Biochemist: The target is a JAB domain-containing protein from Sphingomonadaceae. Where does our 76-residue minibinder sit?

Structural biologist: Against a helix and neighbouring strands and loops, mainly using two helices of its own. All structures and binding effects here are computed predictions, not measurements.

Biochemist: The target sequence is: MTDFFEMPERWVLPDFIWKQSLEDMALDGAKGCEGVALWLGRHHEGAAVISACVLLRGPGVVKRPNHLSISAGLMNQVTMAALELDLILIGQVHSHSPLASTDLSYPDRYLGITERGYLSLVAPDFAQNPATRLAHCGVHVHEGAAGWRRMAAAEISSRFELPDLTPHAPLVIGGPA

The binder starts as: MKVSENQVEFVYRIGKYKLHVYIPKEFSEDEEILSFLENVVKKANKKKSAEKARIAIKPYFEQMGLYPVDVEVEAE

Structure prediction before any mutation:
Amino acid sequence: MTDFFEMPERWVLPDFIWKQSLEDMALDGAKGCEGVALWLGRHHEGAAVISACVLLRGPGVVKRPNHLSISAGLMNQVTMAALELDLILIGQVHSHSPLASTDLSYPDRYLGITERGYLSLVAPDFAQNPATRLAHCGVHVHEGAAGWRRMAAAEISSRFELPDLTPHAPLVIGGPA
Amino acid sequence: MKVSENQVEFVYRIGKYKLHVYIPKEFSEDEEILSFLENVVKKANKKKSAEKARIAIKPYFEQMGLYPVDVEVEAE
């Protein structure tokens, strides 16, 4: 029927966006809290191409040692920004404490975003290691009715590209940078 | 014919496509939800991108706790 995108064959995550995500989550991690970044992009020739990192601020995001939530109002702001830029939500990364696994928790699996092809990454160690690579993370893709699936290391290496592109600033939404 | 006993259907036009949104009946008169949908449709119509509207809607509804959420795009 439509120009519906199918499950991406691969993801393009510019290295600077990965670094922006880790750096922001590390600020929260220094306070002993989970952090989060969202990724906007477009589909192009079978790939999901990430082009913007969203950093969340203000009362609409709750960041605690074992809890992370985004209010509907803040998600509304993210949605409006994405549509204004002609982009879509491709995925996200959030961090877990050194004491937790990098698997998705029950709330992550059932109370979060469940769009087919959506990425949800879990970075270890409160994102305190700036050299963290994707293979160190729980990398999960939503498969629609089949739910979330964690990718094996070989799949991560074959399906992700992290090109070294010219950086641009992240989008800061919900409060001051 | 998509409307169940427990859901209400809203239909919006985006370019040459129809966007069908199915909301649980108890939330169908929520002004915040209806305003959100109108704003999505308005912005998506600038680019005539029904698929981007479909993708944009589900995250908001999921953060509102509206499960299950069904959104479909139909070509005219």

Binder Ile55, in the second helix, touches target Phe5 and Ile88. Would I55K alter predicted binding?

Structural biologist: Yes, it looks much weaker. The mutant cannot be placed reliably. A charge probably suits those hydrophobic neighbours poorly.

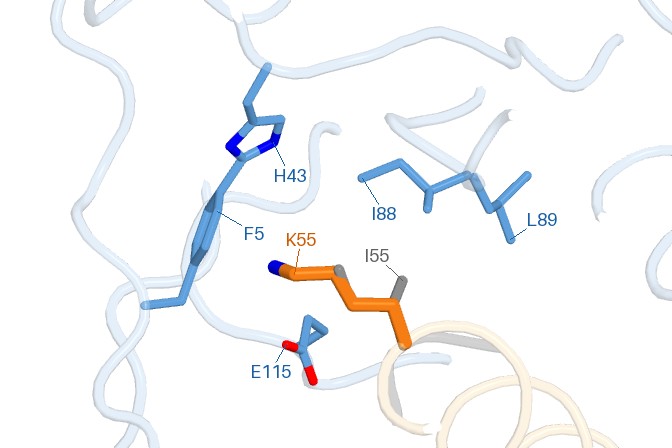
I55K near target Phe5, Ile88 and Glu115, with the old side chain gray, the new one orange and target residues blue. In every panel, a dashed line is a polar contact in that particular model; a bond that most other predictions lack is treated as absent in the text.

Biochemist: Would R54W, I55M and Y60F together be a gain or a loss? Besides Ile55's contacts, Arg54 meets target Phe4 and Glu115, and Tyr60 meets target Ala72 and Asn76.

Structural biologist: A large predicted loss, with no dependable binding geometry. Tryptophan cannot keep the salt bridge to Glu115, but no single change can be blamed.

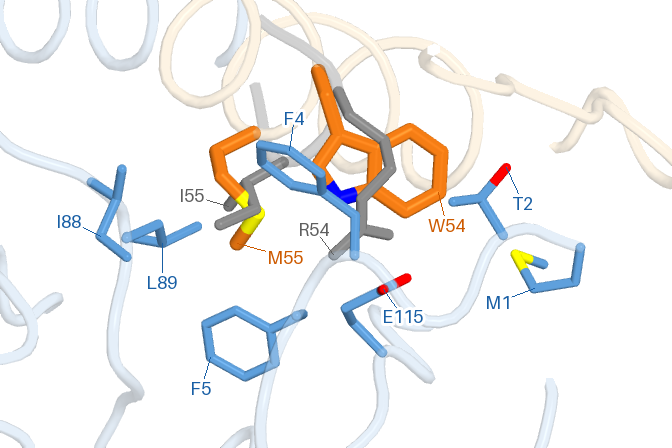
I55M and R54W near target Phe4, Phe5, Ile88 and Glu115.

Biochemist: Pro59, in the second helix, contacts target Met75, Leu89 and Ile113. True or false: P59Q weakens binding.

Structural biologist: False, predicted binding becomes much stronger. Gln59 still touches Leu89 and Ile113, and hydrogen-bonds to Leu89's backbone and to Glu115. Those bonds, and perhaps a more regular helix without proline, seem to outweigh losses such as Arg54's salt bridge. This mutant becomes the incumbent, the design to beat.

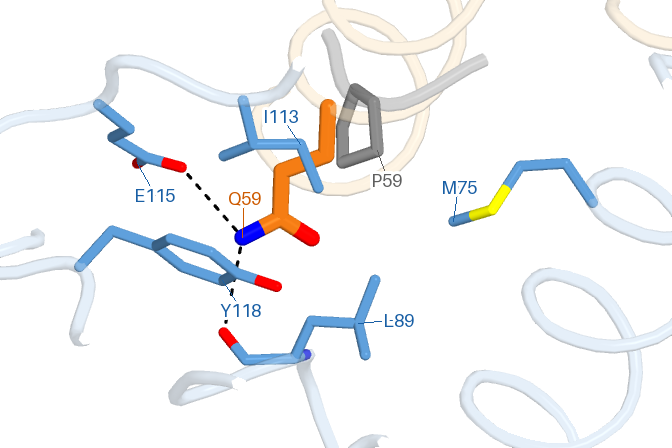
P59Q among target Met75, Leu89, Ile113 and Glu115.

Biochemist: With Gln59 in place, Ile55 still touches target Phe5 and Ile88. How would you describe the impact of I55R?

Structural biologist: Negative, most likely. Arginine keeps both contacts and adds a salt bridge to target Glu115. Taken with the lysine result, that suggests this spot prefers a hydrophobic side chain, even when a charge finds a partner.

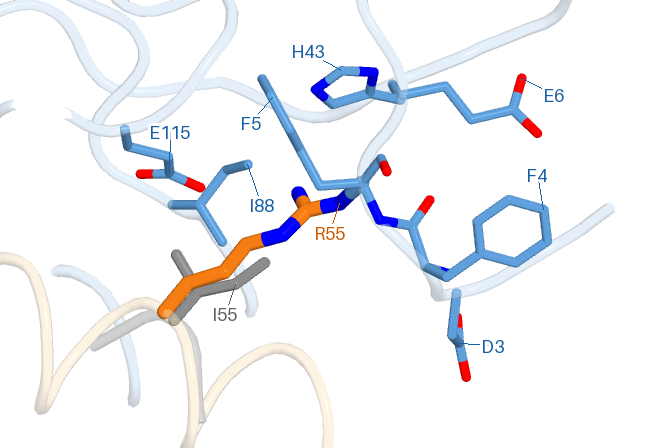
I55R near target Phe5, Ile88 and Glu115.

Biochemist: In the first helix, Phe36 lies against target Asn76, Thr79 and Met80, and Asn39 against Met80. In the second, Glu51 sits near the like-charged target Asp3. Would F36W, N39H and E51Q make a difference?

Structural biologist: Yes, modelled binding is far weaker. Trp36 hydrogen-bonds to Asn76 but leaves Thr79, His39 stays on Met80, and Gln51 touches target Phe4. Gln59 loses its bond to Glu115. Bulkier rings may unsettle the fit, though the changes cannot be separated.

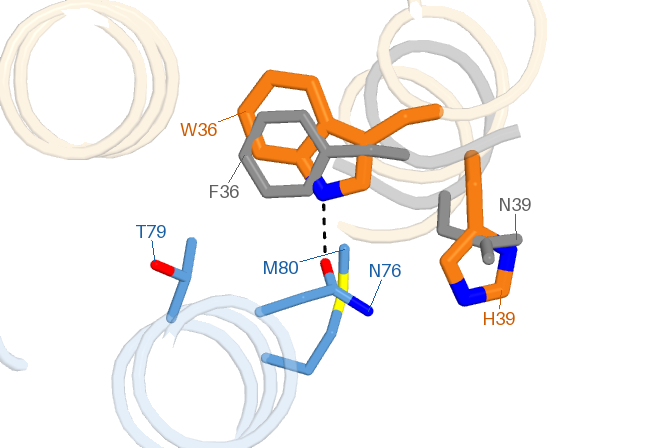
F36W and N39H beside target Asn76, Thr79 and Met80.

Biochemist: Are Q59L, Y60L and M64D a gain or a loss? Gln59 bonds to target Leu89 and Glu115, Tyr60 covers target Ala72, Met75 and Asn76, and Met64 touches target Ser71 and Ala72.

Structural biologist: A heavy predicted loss, and the binder's placement becomes uncertain. Removing Gln59's side-chain hydrogen bonds, an aromatic ring and a hydrophobic contact together could explain it.

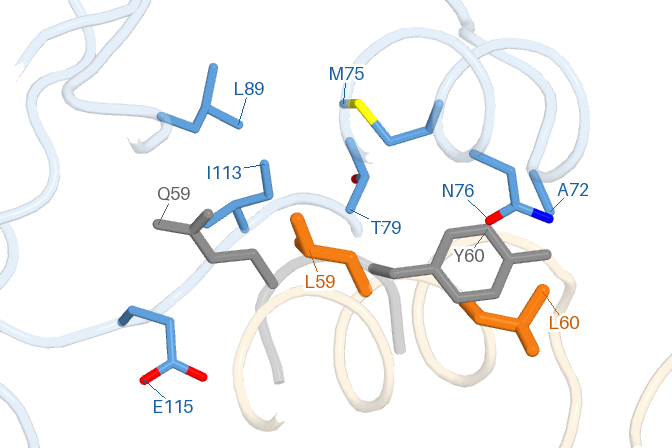
Q59L and Y60L near target Ala72, Met75, Asn76, Leu89 and Glu115.

Biochemist: Asn39 rests against target Met80. True or false: N39D makes a weaker binder.

Structural biologist: False; predicted binding hardly shifts, and the incumbent stays. Aspartate keeps the contact, perhaps because it is nearly the same shape.

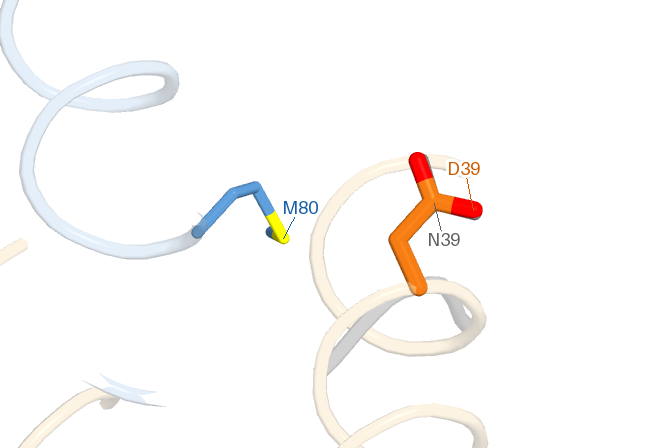
N39D beside target Met80.

Biochemist: What is the impact of M64H, where methionine meets target Ser71 and Ala72?

Structural biologist: Strongly negative, most likely. Histidine touches the same residues, so contacts alone don't explain it. A flexible, nonpolar chain may fit better than a polar ring.

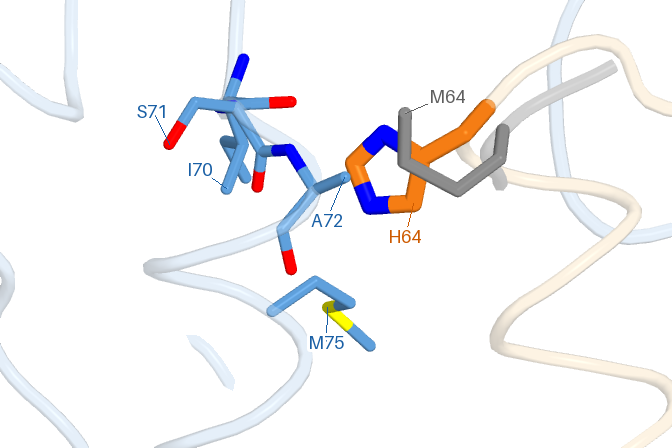
M64H beside target Ser71 and Ala72.

Biochemist: Glu51 is near target Asp3, Lys52 touches target Ile88 and forms a salt bridge with Asp86, and Gln63 contacts target Met75. Would E51R, K52Y and Q63V alter binding?

Structural biologist: Yes, it is expected to be much weaker, and no convincing arrangement emerges. Losing the Asp86 salt bridge is one possible cause, and valine's poor fit in helices another.

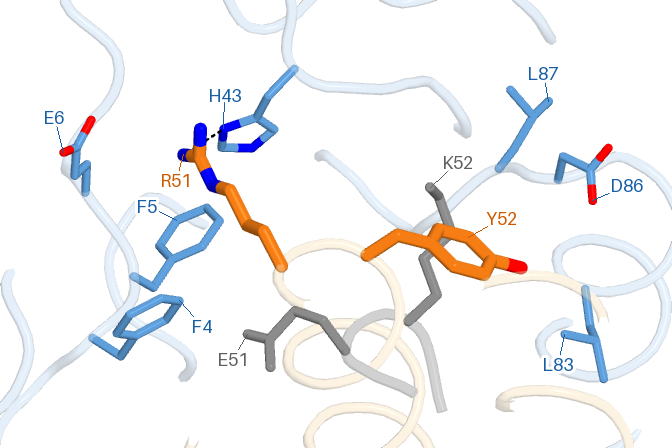
K52Y and E51R near target Phe4, Leu83 and Asp86.

Biochemist: Glu72, on a binder strand, has no lasting target contact. Is E72L a gain or a loss?

Structural biologist: Neither, by prediction. Leucine doesn't engage the target either, which probably explains it.

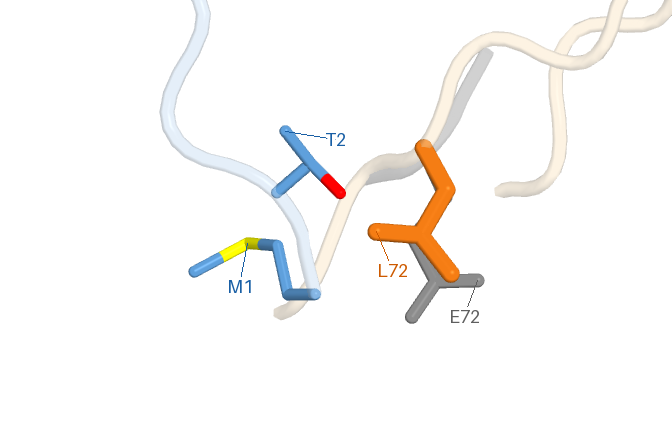
E72L with target Met1 and Thr2.

Biochemist: Val40, in the first helix, touches target Leu83. True or false: V40W weakens binding.

Structural biologist: True, the predicted drop is large. Tryptophan reaches target Thr79, Met80 and Leu83 and hydrogen-bonds to Asn76, but the binder shifts. Phe36 leaves Thr79 and Met80, and Asn39 leaves Met80. The ring seems too big, making contacts at its neighbours' expense.

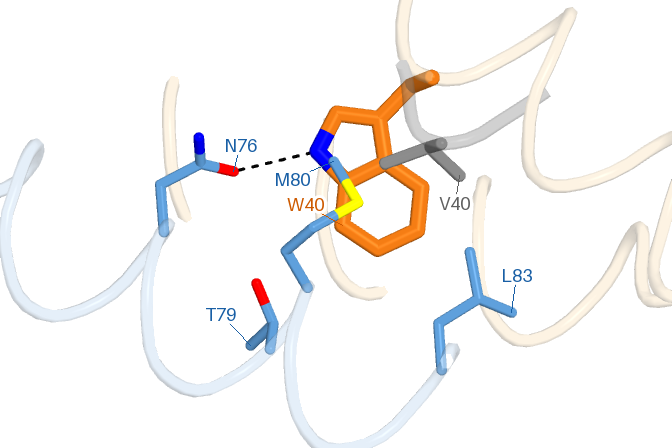
V40W against target Asn76, Thr79, Met80 and Leu83.

Biochemist: How would you describe M64E, replacing the methionine against target Ser71 and Ala72?

Structural biologist: Negative, most likely. Glutamate hydrogen-bonds to Ala72's backbone but gives up Ser71. As with histidine, a polar group appears a poor substitute here.

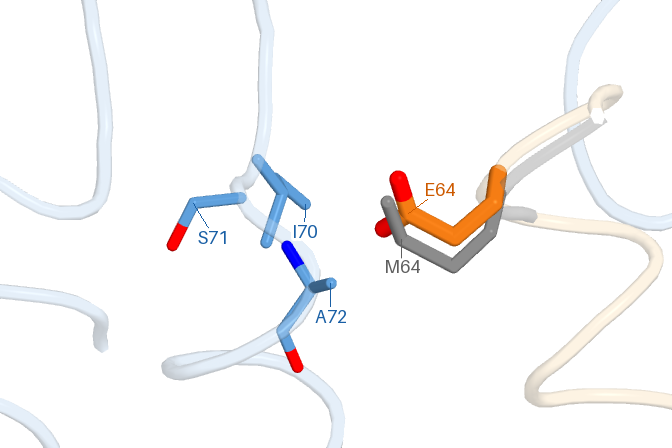
M64E near target Ser71 and Ala72.

Biochemist: Lys47 touches target Asp86, Glu51 neighbours target Asp3, and the binder's loop residue Tyr67 grazes target Gly112. Would K47R, E51K and Y67I make a difference?

Structural biologist: Essentially none is predicted, so they aren't kept. Arg47 retains Asp86 and bonds to target Glu84's backbone, while Lys51 and Ile67 make no persistent contact. These positions may be tolerant, or the effects may cancel.

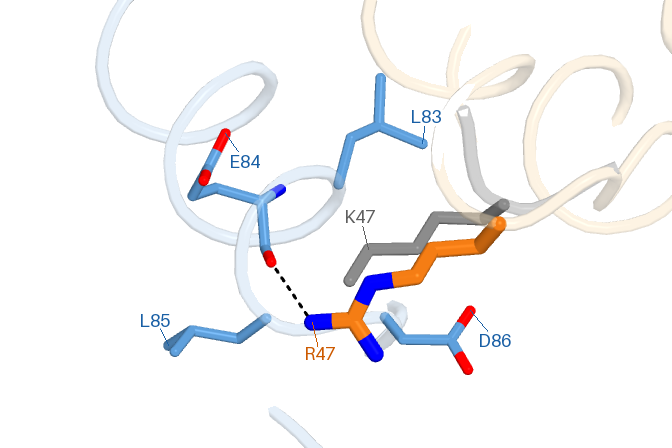
K47R near target Glu84 and Asp86.

Biochemist: Phe61 has no regular target partner, Glu62 bonds to target Thr114's backbone, and Met64 meets target Ser71 and Ala72. Are F61K, E62Q and M64A a gain or a loss?

Structural biologist: A large computed loss. Gln62 keeps that bond and adds one to Thr114's side chain, but Ala64 only brushes Ala72, and Tyr60 leaves target Met75. Lys61 makes no lasting contact. Trimming Met64 is a suspect, though losing Phe61 might also destabilize the binder.

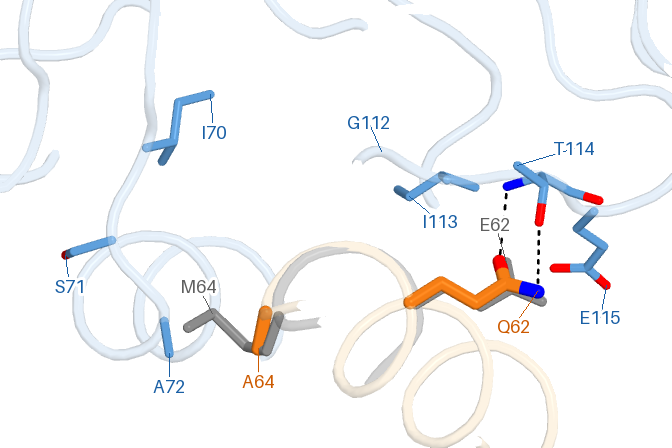
E62Q and M64A near target Ser71, Ala72 and Thr114.

Biochemist: Lys43 lies along target Met80 and Leu83 and pairs with Glu84. Lys52 meets target Asp86 and Ile88, and Gln63 meets Met75. True or false: K43A, K52R and Q63L weaken binding.

Structural biologist: True, greatly so in the prediction. Ala43 keeps only Leu83. Arg52 retains the Asp86 salt bridge but leaves Ile88 and lies near target Arg42, a like charge. Leu63 touches target Met75 and Ile113. Losing Lys43's salt bridge and long chain may contribute.

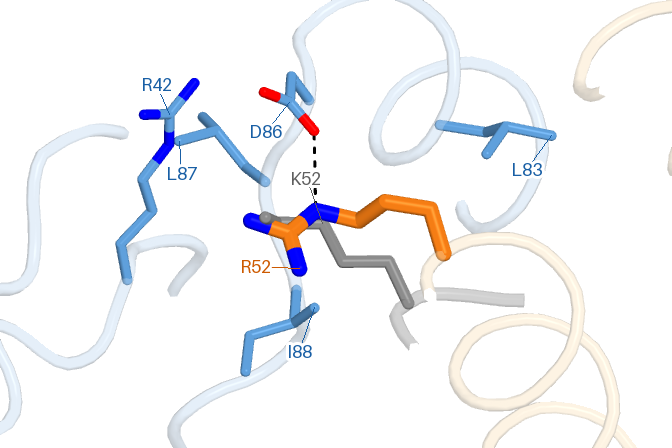
K52R near target Arg42, Asp86 and Ile88.

Biochemist: Ser35 in the first helix and Val69 in a loop lack stable target contacts, while Glu62 bonds to target Thr114's backbone. What is the impact of S35G, E62S and V69Y?

Structural biologist: Positive, most likely, and all three are kept. Ser62 preserves the backbone bond and nestles against Thr114. Tyr69 touches and hydrogen-bonds to target Glu115, while Gly35 stays uninvolved. Elsewhere, binder Ser49 gains a bond to target Asp86, and Gln59 loses its bond to Glu115. Tyrosine's reach and less negative charge near Glu115 could both help, but neither is isolated.

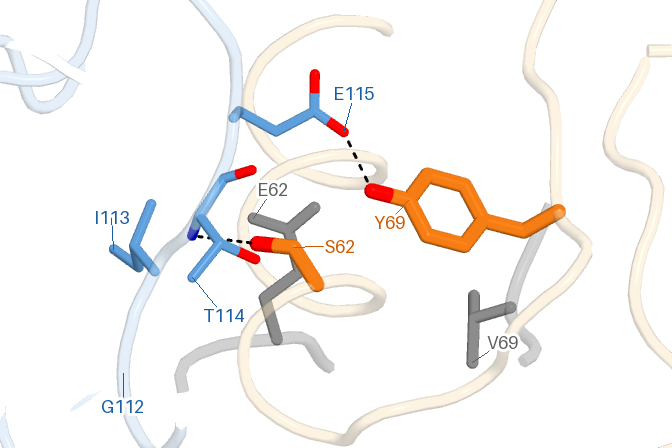
E62S and V69Y beside target Thr114 and Glu115.

Biochemist: Which design comes out best overall?

Structural biologist: That one, carrying S35G, P59Q, E62S and V69Y. Its interface is modelled with confidence, and its predicted binding is far better than the starting design's.

Its sequence is: MKVSENQVEFVYRIGKYKLHVYIPKEFSEDEEILGFLENVVKKANKKKSAEKARIAIKQYFSQMGLYPYDVEVEAE

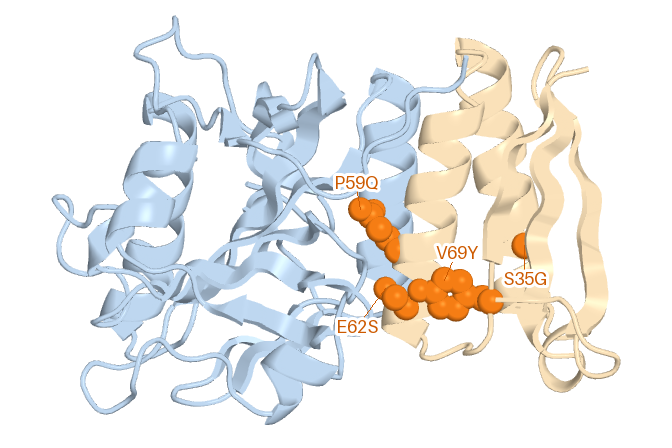
The final complex, with the target pale blue, the binder pale orange and side chains that differ from the start as orange spheres.

Biochemist: So what does this target want from a binder?

Structural biologist: The predictions most clearly favor glutamine at binder position 59, bonding to the backbone of target Leu89. They also favor hydrophobic side chains of the right size: Val40 against target Met80 and Leu83, Ile55 against Ile88, and Met64, although its contact with Ala72 is not evident in the final model.

The evidence elsewhere comes from grouped changes. It supports keeping aromatic Phe36 and Tyr60 on the target helix, and Lys43 and Lys52 opposite target Glu84 and Asp86. It also supports hydrogen-bonding side chains, Ser62 and Tyr69, at target Thr114 and Glu115.

Avoid positive charge at binder position 55, polar replacements at 64 and a bulky ring at 40. At each, a new hydrogen bond or salt bridge still comes with weaker predicted binding, so judge a contact by what it replaces.